The starting design was a 113-residue nanobody, modelled against a putative response regulator from Methanocella.

Target sequence: MDRLLIVDDNIELLCLYKKMLSVQGKYDIAGMAGNGRDAVIKYKKLKKKPDLVLMDVNMPELDGISAAREIRRYDRGAKIIFVTAEQVYNSDMPPELSGASILRKPFSRAEFIGAIKQALKKRLDDDKN

Starting nanobody, numbered sequentially along the chain: EVQLVESGGGVVQPGGSLRLSCVASRITVSKTGMAWYRQTPGNQRDWLATINILGRTNYADSVKGRFTVSRDNAKNTVYLQMNSLRPEDTALYYCRDNYEGYWGQGTLVTVSS

Co-folded model of the target and the binder:
């Protein structure tokens, strides 16, 4: 069962993501975080690392891109989807976040689950072997 | 190594305004999140404002509506415009890059009558 860390400062969206994932029966919620700093702390504290991080970009204090960089410094193999309303392009990303995916809000349930499935299959070839 | 230099601090009366600058070297401010913090003696540094890689801004409740963070990419500089200053805004002000986590040396703001 794939283990997900979900990160967004909107608690209603976190609850929605949890519900959509639980309906699939294939995903375990390894953790939830309401801000970027807490996301980094929780990623490091989990005894078994998450298989995927769903990361909002625009969050107070520590944005999701910076949080993802700190996670990748700790775990170079971390798989990350940025789930954001922002117009974010791969050219906006630091090199260490090569291979991270972007899912733009708003999205359908099918788009959400599809992005997760695709990210879980993906190798991080551009960051490392 | 990354270097951040704050300036623009000084003494101002309550209700006054100041603009702080943070000039960065060896890091590009448009390619990282940049933040402002402040510290009073004996306390932790308090987060005030962030401008993220996309130019979106977020503020602590204590300064929302009074402080504005912005950047000038050509000058590789981040600003903090502080309006309606109060005595409790008296502090040492720091900028921080959210990419490498470097701090500037700080600039002192004193708000007093």
């Amino acid at each position: 069962m794939d283990r997900l860390l979900i990160v967004d400062d909107n608690i209603e969206l976190l609850c929605l993501y949890k519900k959509m994932l639980s309906v699939q029966g294939k995903y375990d919620i390894a953790g939830m975080a309401g801000n970027g700093r807490d996301a980094v702390i929780k990623y490091k504290k989990l005894k078994k690392k998450p298989d995927l991080v769903l990361m909002d970009v625009n969050m107070p204090e520590l944005d999701g891109i910076s949080a993802a960089r700190e996670i990748r410094r700790y775990d170079r193999g971390a798989k990350i989807i940025f789930v954001t309303a922002e117009q974010v392009y791969n050219s906006d990303m630091p090199p260490e976040l090569s291979g991270a995916s972007i899912l733009r809000k708003p999205f359908s349930r099918a788009e959400f689950i599809g992005a997760i499935k695709q990210a879980l299959k993906k190798r991080l070839d551009d960051d490392k072997n | 190594e990354v270097q951040l230099v704050e300036s623009g601090g000084g003494v101002v009366q309550p209700g006054g305004s100041l603009r702080l600058s943070c000039v960065a070297s060896r890091i590009t401010v448009s390619k990282t999140g940049m933040a402002w913090y402040r510290q009073t003696p004996g306390n932790q540094r308090d987060w005030l404002a962030t401008i993220n890689i996309l130019g979106r801004t977020n503020y602590a409740d204590s300064v929302k509506g009074r402080f504005t963070v912005s950047r000038d990419n050509a000058k590789n500089t981040v600003y903090l415009q502080m309006n309606s200053l109060r005595p409790e805004d008296t502090a040492l002000y720091y900028c921080r890059d959210n990419y490498e986590g470097y701090w500037g040396q700080g600039t002192l703001v004193t708000v007093s009558s």

The binder sat over an acidic target loop, hydrogen-bonding to its Glu61 through Tyr37, Thr50 and Asn98 and laying Trp47 against its Pro60. CDR2 stretched between the target's Ile65 and Glu86, while CDR3 met the helix bearing Arg69 and Arg73. All structures and outcomes described here were computed rather than measured.

Round 1 put leucine in place of the binder's Lys31, isoleucine in place of Asn52, asparagine in place of Arg56 and leucine in place of Asn58. Lys31 had no steady partner; the other three met the target's Asp63, Glu86, and Asn58 and Pro60, respectively. Per the model, the set probably impaired recognition severely. No reliable pose emerged, and no single edit could be blamed.

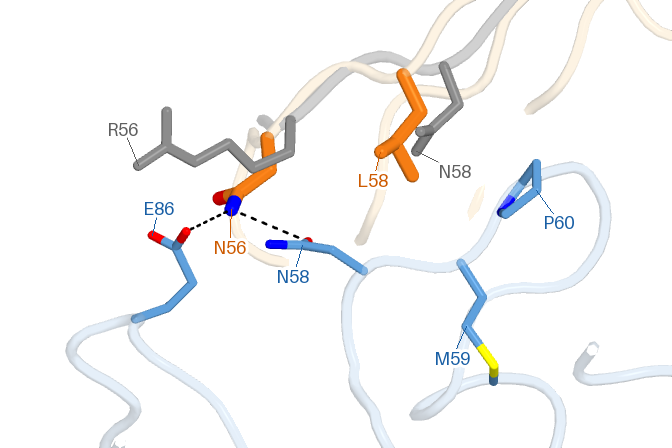
Leucine in place of Asn58 and asparagine in place of Arg56, near target Pro60 and Glu86, with old side chains gray, new ones orange and target residues blue. Each close-up shows one of several predicted models, with close polar atoms joined by dashes; the text follows the consensus of the predictions, so the two can differ.

Round 2 tried lysine in place of Arg56, the CDR2 residue salt-bridged to the target's Glu86. The predicted interaction was preserved, and the starting design remained the current lead. Lysine kept the bridge and also touched the target's Asn58, suggesting that either positive side chain could serve.

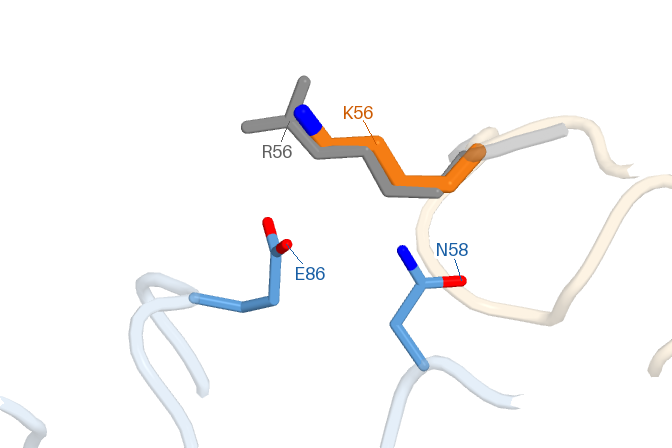
Lysine in place of Arg56, beside target Asn58 and Glu86.

Round 3 set aspartate in place of the binder's Asn58, which hydrogen-bonded to the target's own Asn58 and rested on Pro60. Predicted binding dropped steeply, and the binder could not be placed with confidence. Aspartate has nearly the same shape, but it cannot donate a hydrogen bond, and its charge was probably unwelcome on this acidic surface.

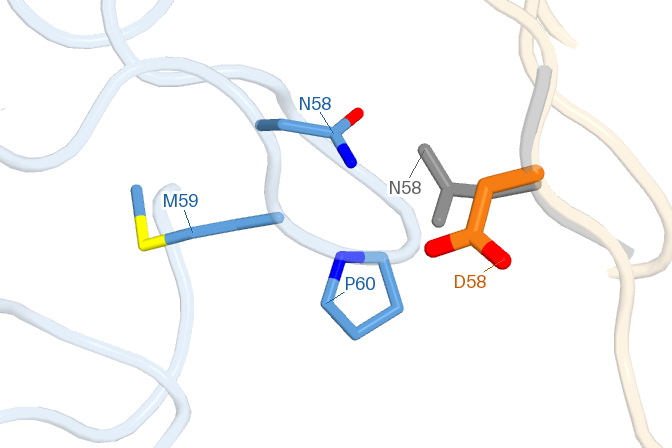
Aspartate in place of Asn58, by target Asn58, Met59 and Pro60.

Round 4 placed glutamine in place of Glu100, a CDR3 residue that only grazed the target's Arg73. Against the current lead, the computed outcome was flat, and the edit was not kept. Glutamine grazed the same arginine, so charge at this margin seemed to matter little.

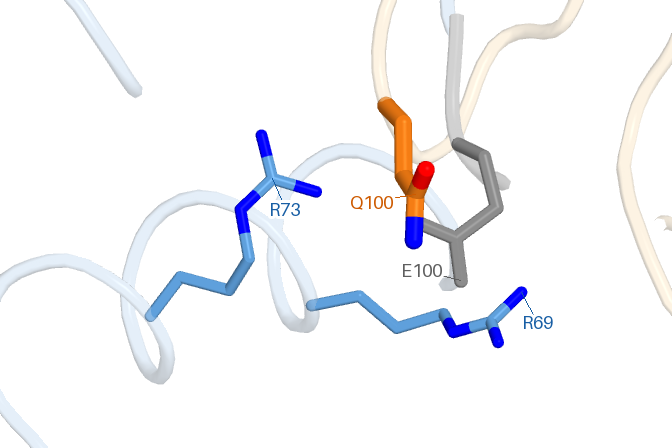
Glutamine in place of Glu100, near target Arg69 and Arg73.

Round 5 tried tyrosine in place of the binder's Arg56, the ionic partner of target Glu86. By the model's account, this probably enhanced recognition, and the variant became the current lead. The ring lay against Glu86, the backbone of binder Thr57 took over the hydrogen bond to target Asn58, and binder Asn58 gained contact with target Met59. Ring packing and the resettled loop apparently outweighed the salt bridge.

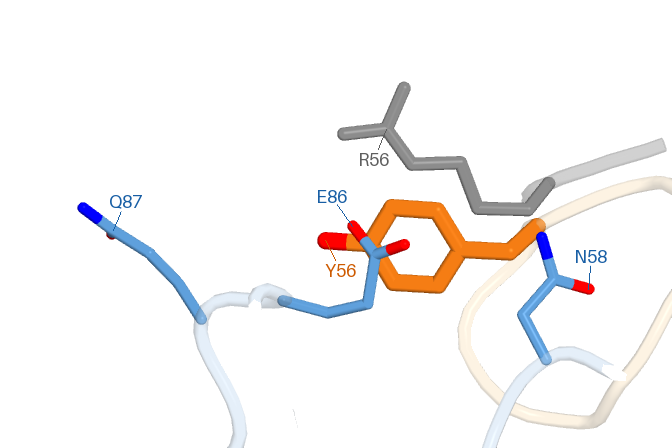
Tyrosine in place of Arg56, with target Asn58, Glu86 and Gln87.

Round 6 put histidine in place of Asn52, which lay in CDR2 against the target's Asp63. The modelled interaction was greatly weakened, leaving no trustworthy pose. The ring may have been too bulky for a space that suited a small amide.

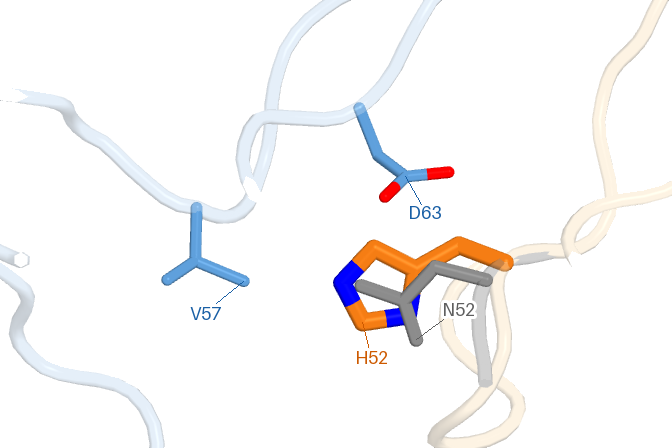
Histidine in place of Asn52, near target Val57 and Asp63.

Round 7 tested phenylalanine in place of Tyr99, a CDR3 residue that leaned on the target's Arg69 and Arg73 and hydrogen-bonded to Arg73 and Glu96. Predicted binding stayed level, and tyrosine was retained. Phenylalanine lost both hydrogen bonds but still lay against the arginines, implying that the ring did most of the work.

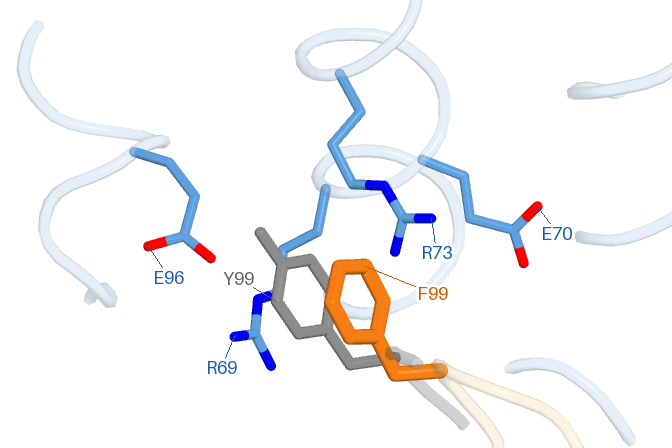
Phenylalanine in place of Tyr99, with target Arg69, Arg73 and Glu96.

Round 8 introduced tyrosine in place of the binder's Asn58, now resting on the target's Met59 and Pro60. The computed result was strongly negative beside the current lead. No dependable pose was found, though crowding of the target loop by a rigid ring was a plausible cause.

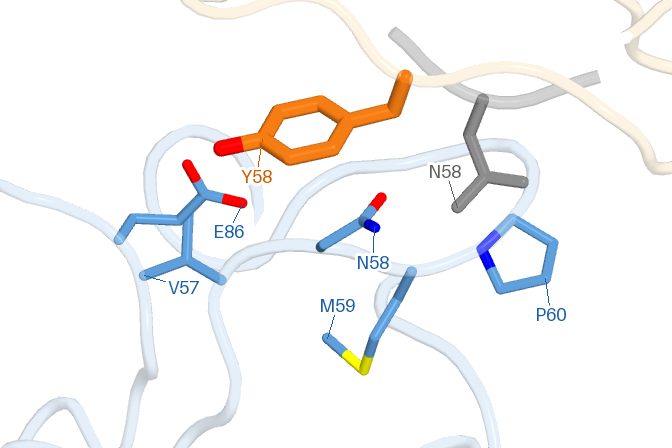
Tyrosine in place of Asn58, near target Asn58, Met59 and Pro60.

Round 9 combined glutamate in place of the binder's Lys31, asparagine in place of Gly33, histidine in place of Thr50 and serine in place of Asn58. In that order, the old residues hydrogen-bonded to target Arg69, brushed Asp63 and Ser66, hydrogen-bonded to the Glu61 backbone, and touched Met59 and Pro60. Per the model, recognition was probably much impaired, and the pose became uncertain. Larger side chains at binder positions 33 and 50 may have obstructed close approach, but neither was tested alone.

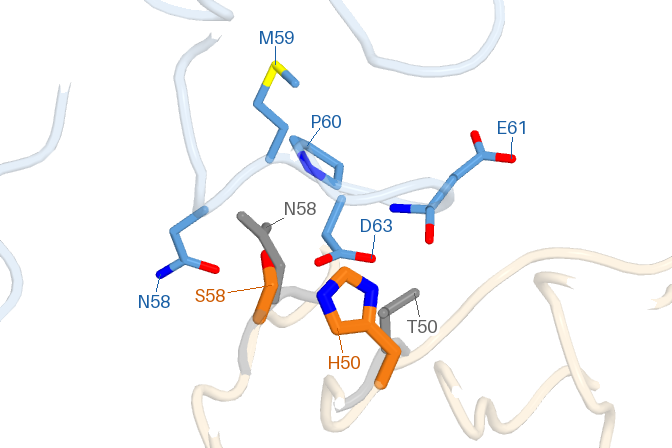
Histidine in place of Thr50 and serine in place of Asn58, by target Met59, Pro60 and Glu61.

Round 10 used isoleucine in place of the binder's Asn58, over target Met59 and Pro60. In this variant the predicted interaction was weakened. Isoleucine touched both residues and the target's Asn58 too, so the contacts alone did not explain the loss. A branched, nonpolar group may have suited the polar surroundings poorly.

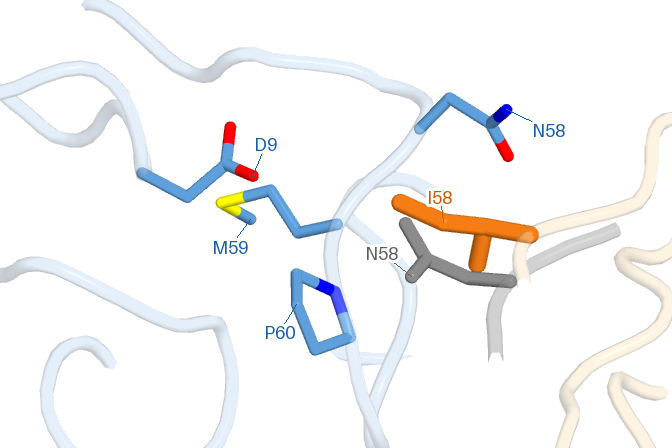
Isoleucine in place of Asn58, with target Asp9, Asn58, Met59 and Pro60.

Round 11 put aspartate in place of each of the binder's Ile53, Asn58 and Glu100, and tryptophan in place of Tyr99. The first two touched target Ile65 and the Met59–Pro60 stretch, Glu100 now formed a salt bridge with target Arg73, and Tyr99 engaged target Arg69, Arg73 and Glu96. Expected binding fell sharply, with no credible placement. Aspartate at position 58 had been damaging alone and could have sufficed, leaving the other edits unjudged.

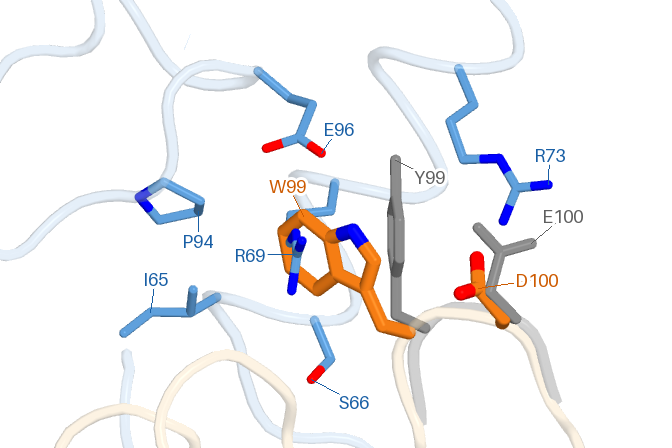
Tryptophan in place of Tyr99 and aspartate in place of Glu100, laid onto the earlier design's pose near target Arg69, Arg73 and Glu96.

Round 12 tried phenylalanine in place of the binder's Asn58, the neighbor of target Met59 and Pro60. Compared with the current lead, the computed outcome was heavily negative, and the pose was unresolved. The parallel with tyrosine pointed to the ring, rather than the hydroxyl, as the likely difficulty.

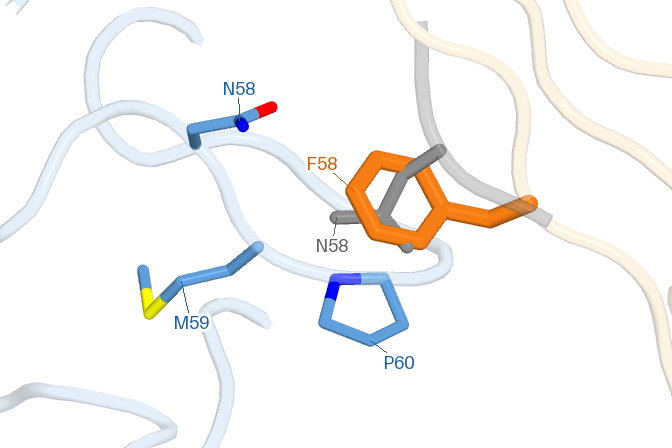
Phenylalanine in place of Asn58, beside target Asn58, Met59 and Pro60.

Round 13 set tryptophan in place of Thr57, the CDR2 residue whose backbone hydrogen-bonded to target Asn58. The model indicated that this probably impaired recognition. The backbone bond survived and the indole found no new partner, so the contacts offered no clear reason.

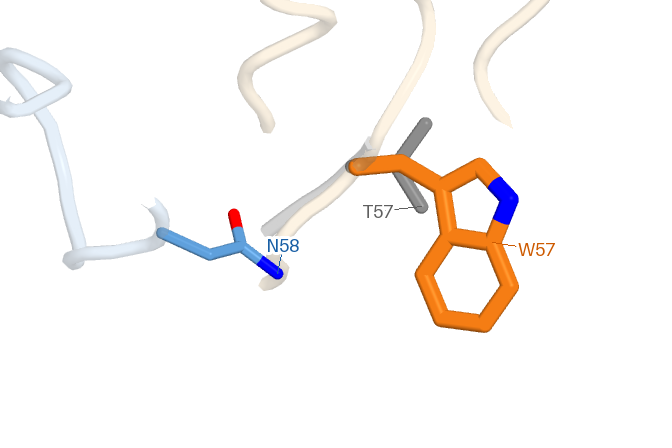
Tryptophan in place of Thr57, near target Asn58.

Round 14 put tyrosine in place of Ile53, which sat in CDR2 against the target's Ile65. The modelled interaction was strengthened, making this variant the current lead. Tyrosine kept that contact and reached the target's Arg69 and Pro94. Its broader coverage seemingly more than repaid the loss of the salt bridge between binder Glu100 and target Arg73.

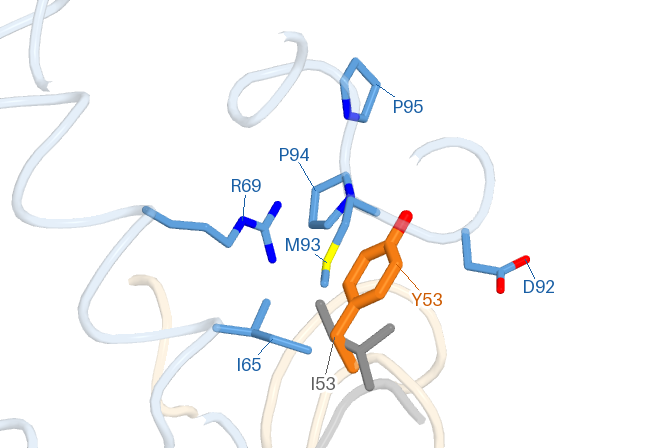
Tyrosine in place of Ile53, among target Ile65, Arg69, Met93 and Pro94.

Round 15 tested phenylalanine in place of Asn98, a CDR3 residue that hydrogen-bonded to the backbone of target Glu61 and touched Leu62. Predicted binding rose, and the edit joined the current lead. The ring gave up the hydrogen bond but spread across the target's Glu61, Leu62 and Ser66, while binder Tyr53 lost touch with target Arg69. Burying more surface around the leucine was the likely benefit.

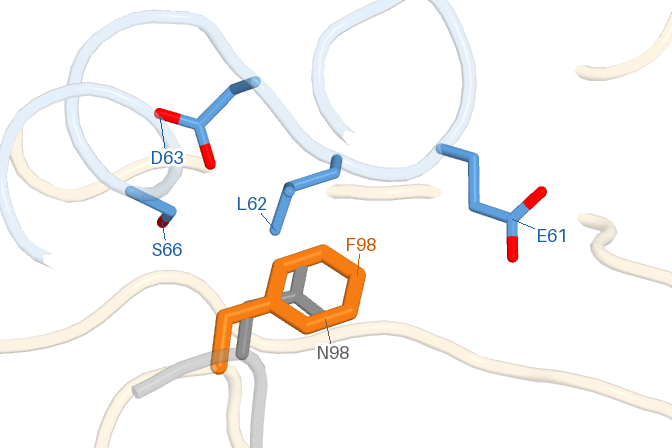
Phenylalanine in place of Asn98, with target Glu61, Leu62 and Ser66.

Round 16 combined alanine in place of the binder's Thr28, aspartate in place of Thr32, phenylalanine in place of Tyr56 and lysine in place of Asn58. Thr28 had no stable contact, Thr32 skimmed target Arg69, Tyr56 lay on target Glu86, and Asn58 touched target Met59 and again hydrogen-bonded to target Asn58. Against the current lead, the computed outcome was positive, and all four edits were kept.

Ala28 and Asp32 gained no contacts. Phe56 added target Val88, while Lys58 ran along target Asn58, Met59 and Pro60 and formed a salt bridge with Asp9. Elsewhere, Tyr53 regained target Arg69 and Leu54 met target Met93. A slender, flexible, positive side chain plausibly fitted position 58 where acidic, branched and aromatic ones had not, although no variant isolated its contribution.

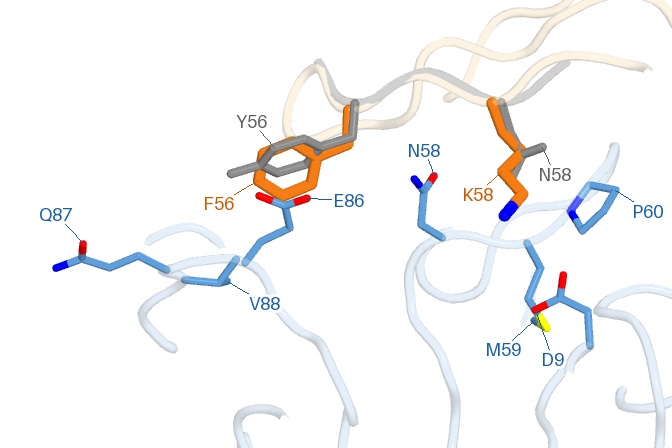
Lysine in place of Asn58 and phenylalanine in place of Tyr56, with target Asp9, Pro60, Glu86 and Val88.

That variant was the best overall, with a confidently modelled interface and predicted binding far better than at the start. It carried Ala28, Asp32, Tyr53, Phe56, Lys58 and Phe98.

Final sequence: EVQLVESGGGVVQPGGSLRLSCVASRIAVSKDGMAWYRQTPGNQRDWLATINYLGFTKYADSVKGRFTVSRDNAKNTVYLQMNSLRPEDTALYYCRDFYEGYWGQGTLVTVSS

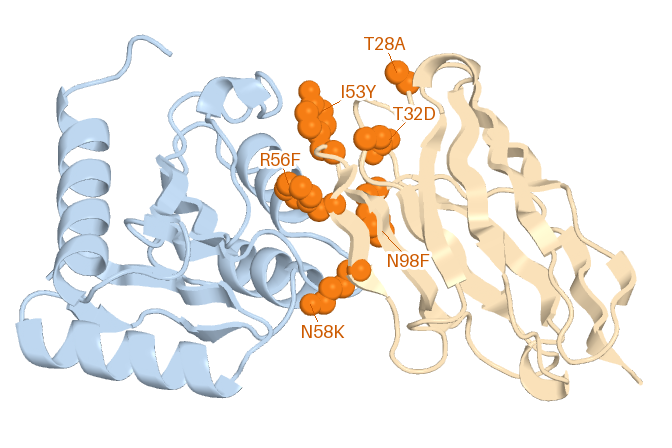
The whole final complex, with the target pale blue, the binder pale orange and side chains that differ from the start as orange spheres.

The predictions favored a binder that held the target's Pro60–Asp63 loop with Tyr37, Trp47, Thr50 and a compact Asn52, and surrounded that grip with aromatic packing. The preferred rings sat at binder position 53 against target Ile65 and Pro94, at 56 against Glu86 and Val88, at 98 over Leu62, and at 99 along Arg69 and Arg73. Hydrogen bonds and salt bridges from the side chains at 56, 98, 99 and 100 appeared expendable. Binder position 58 was selective, doing best with asparagine or, alongside other edits, a lysine reaching target Asp9. The predictions argued against aspartate, isoleucine, phenylalanine or tyrosine there, and against histidine at 52 and tryptophan at 57.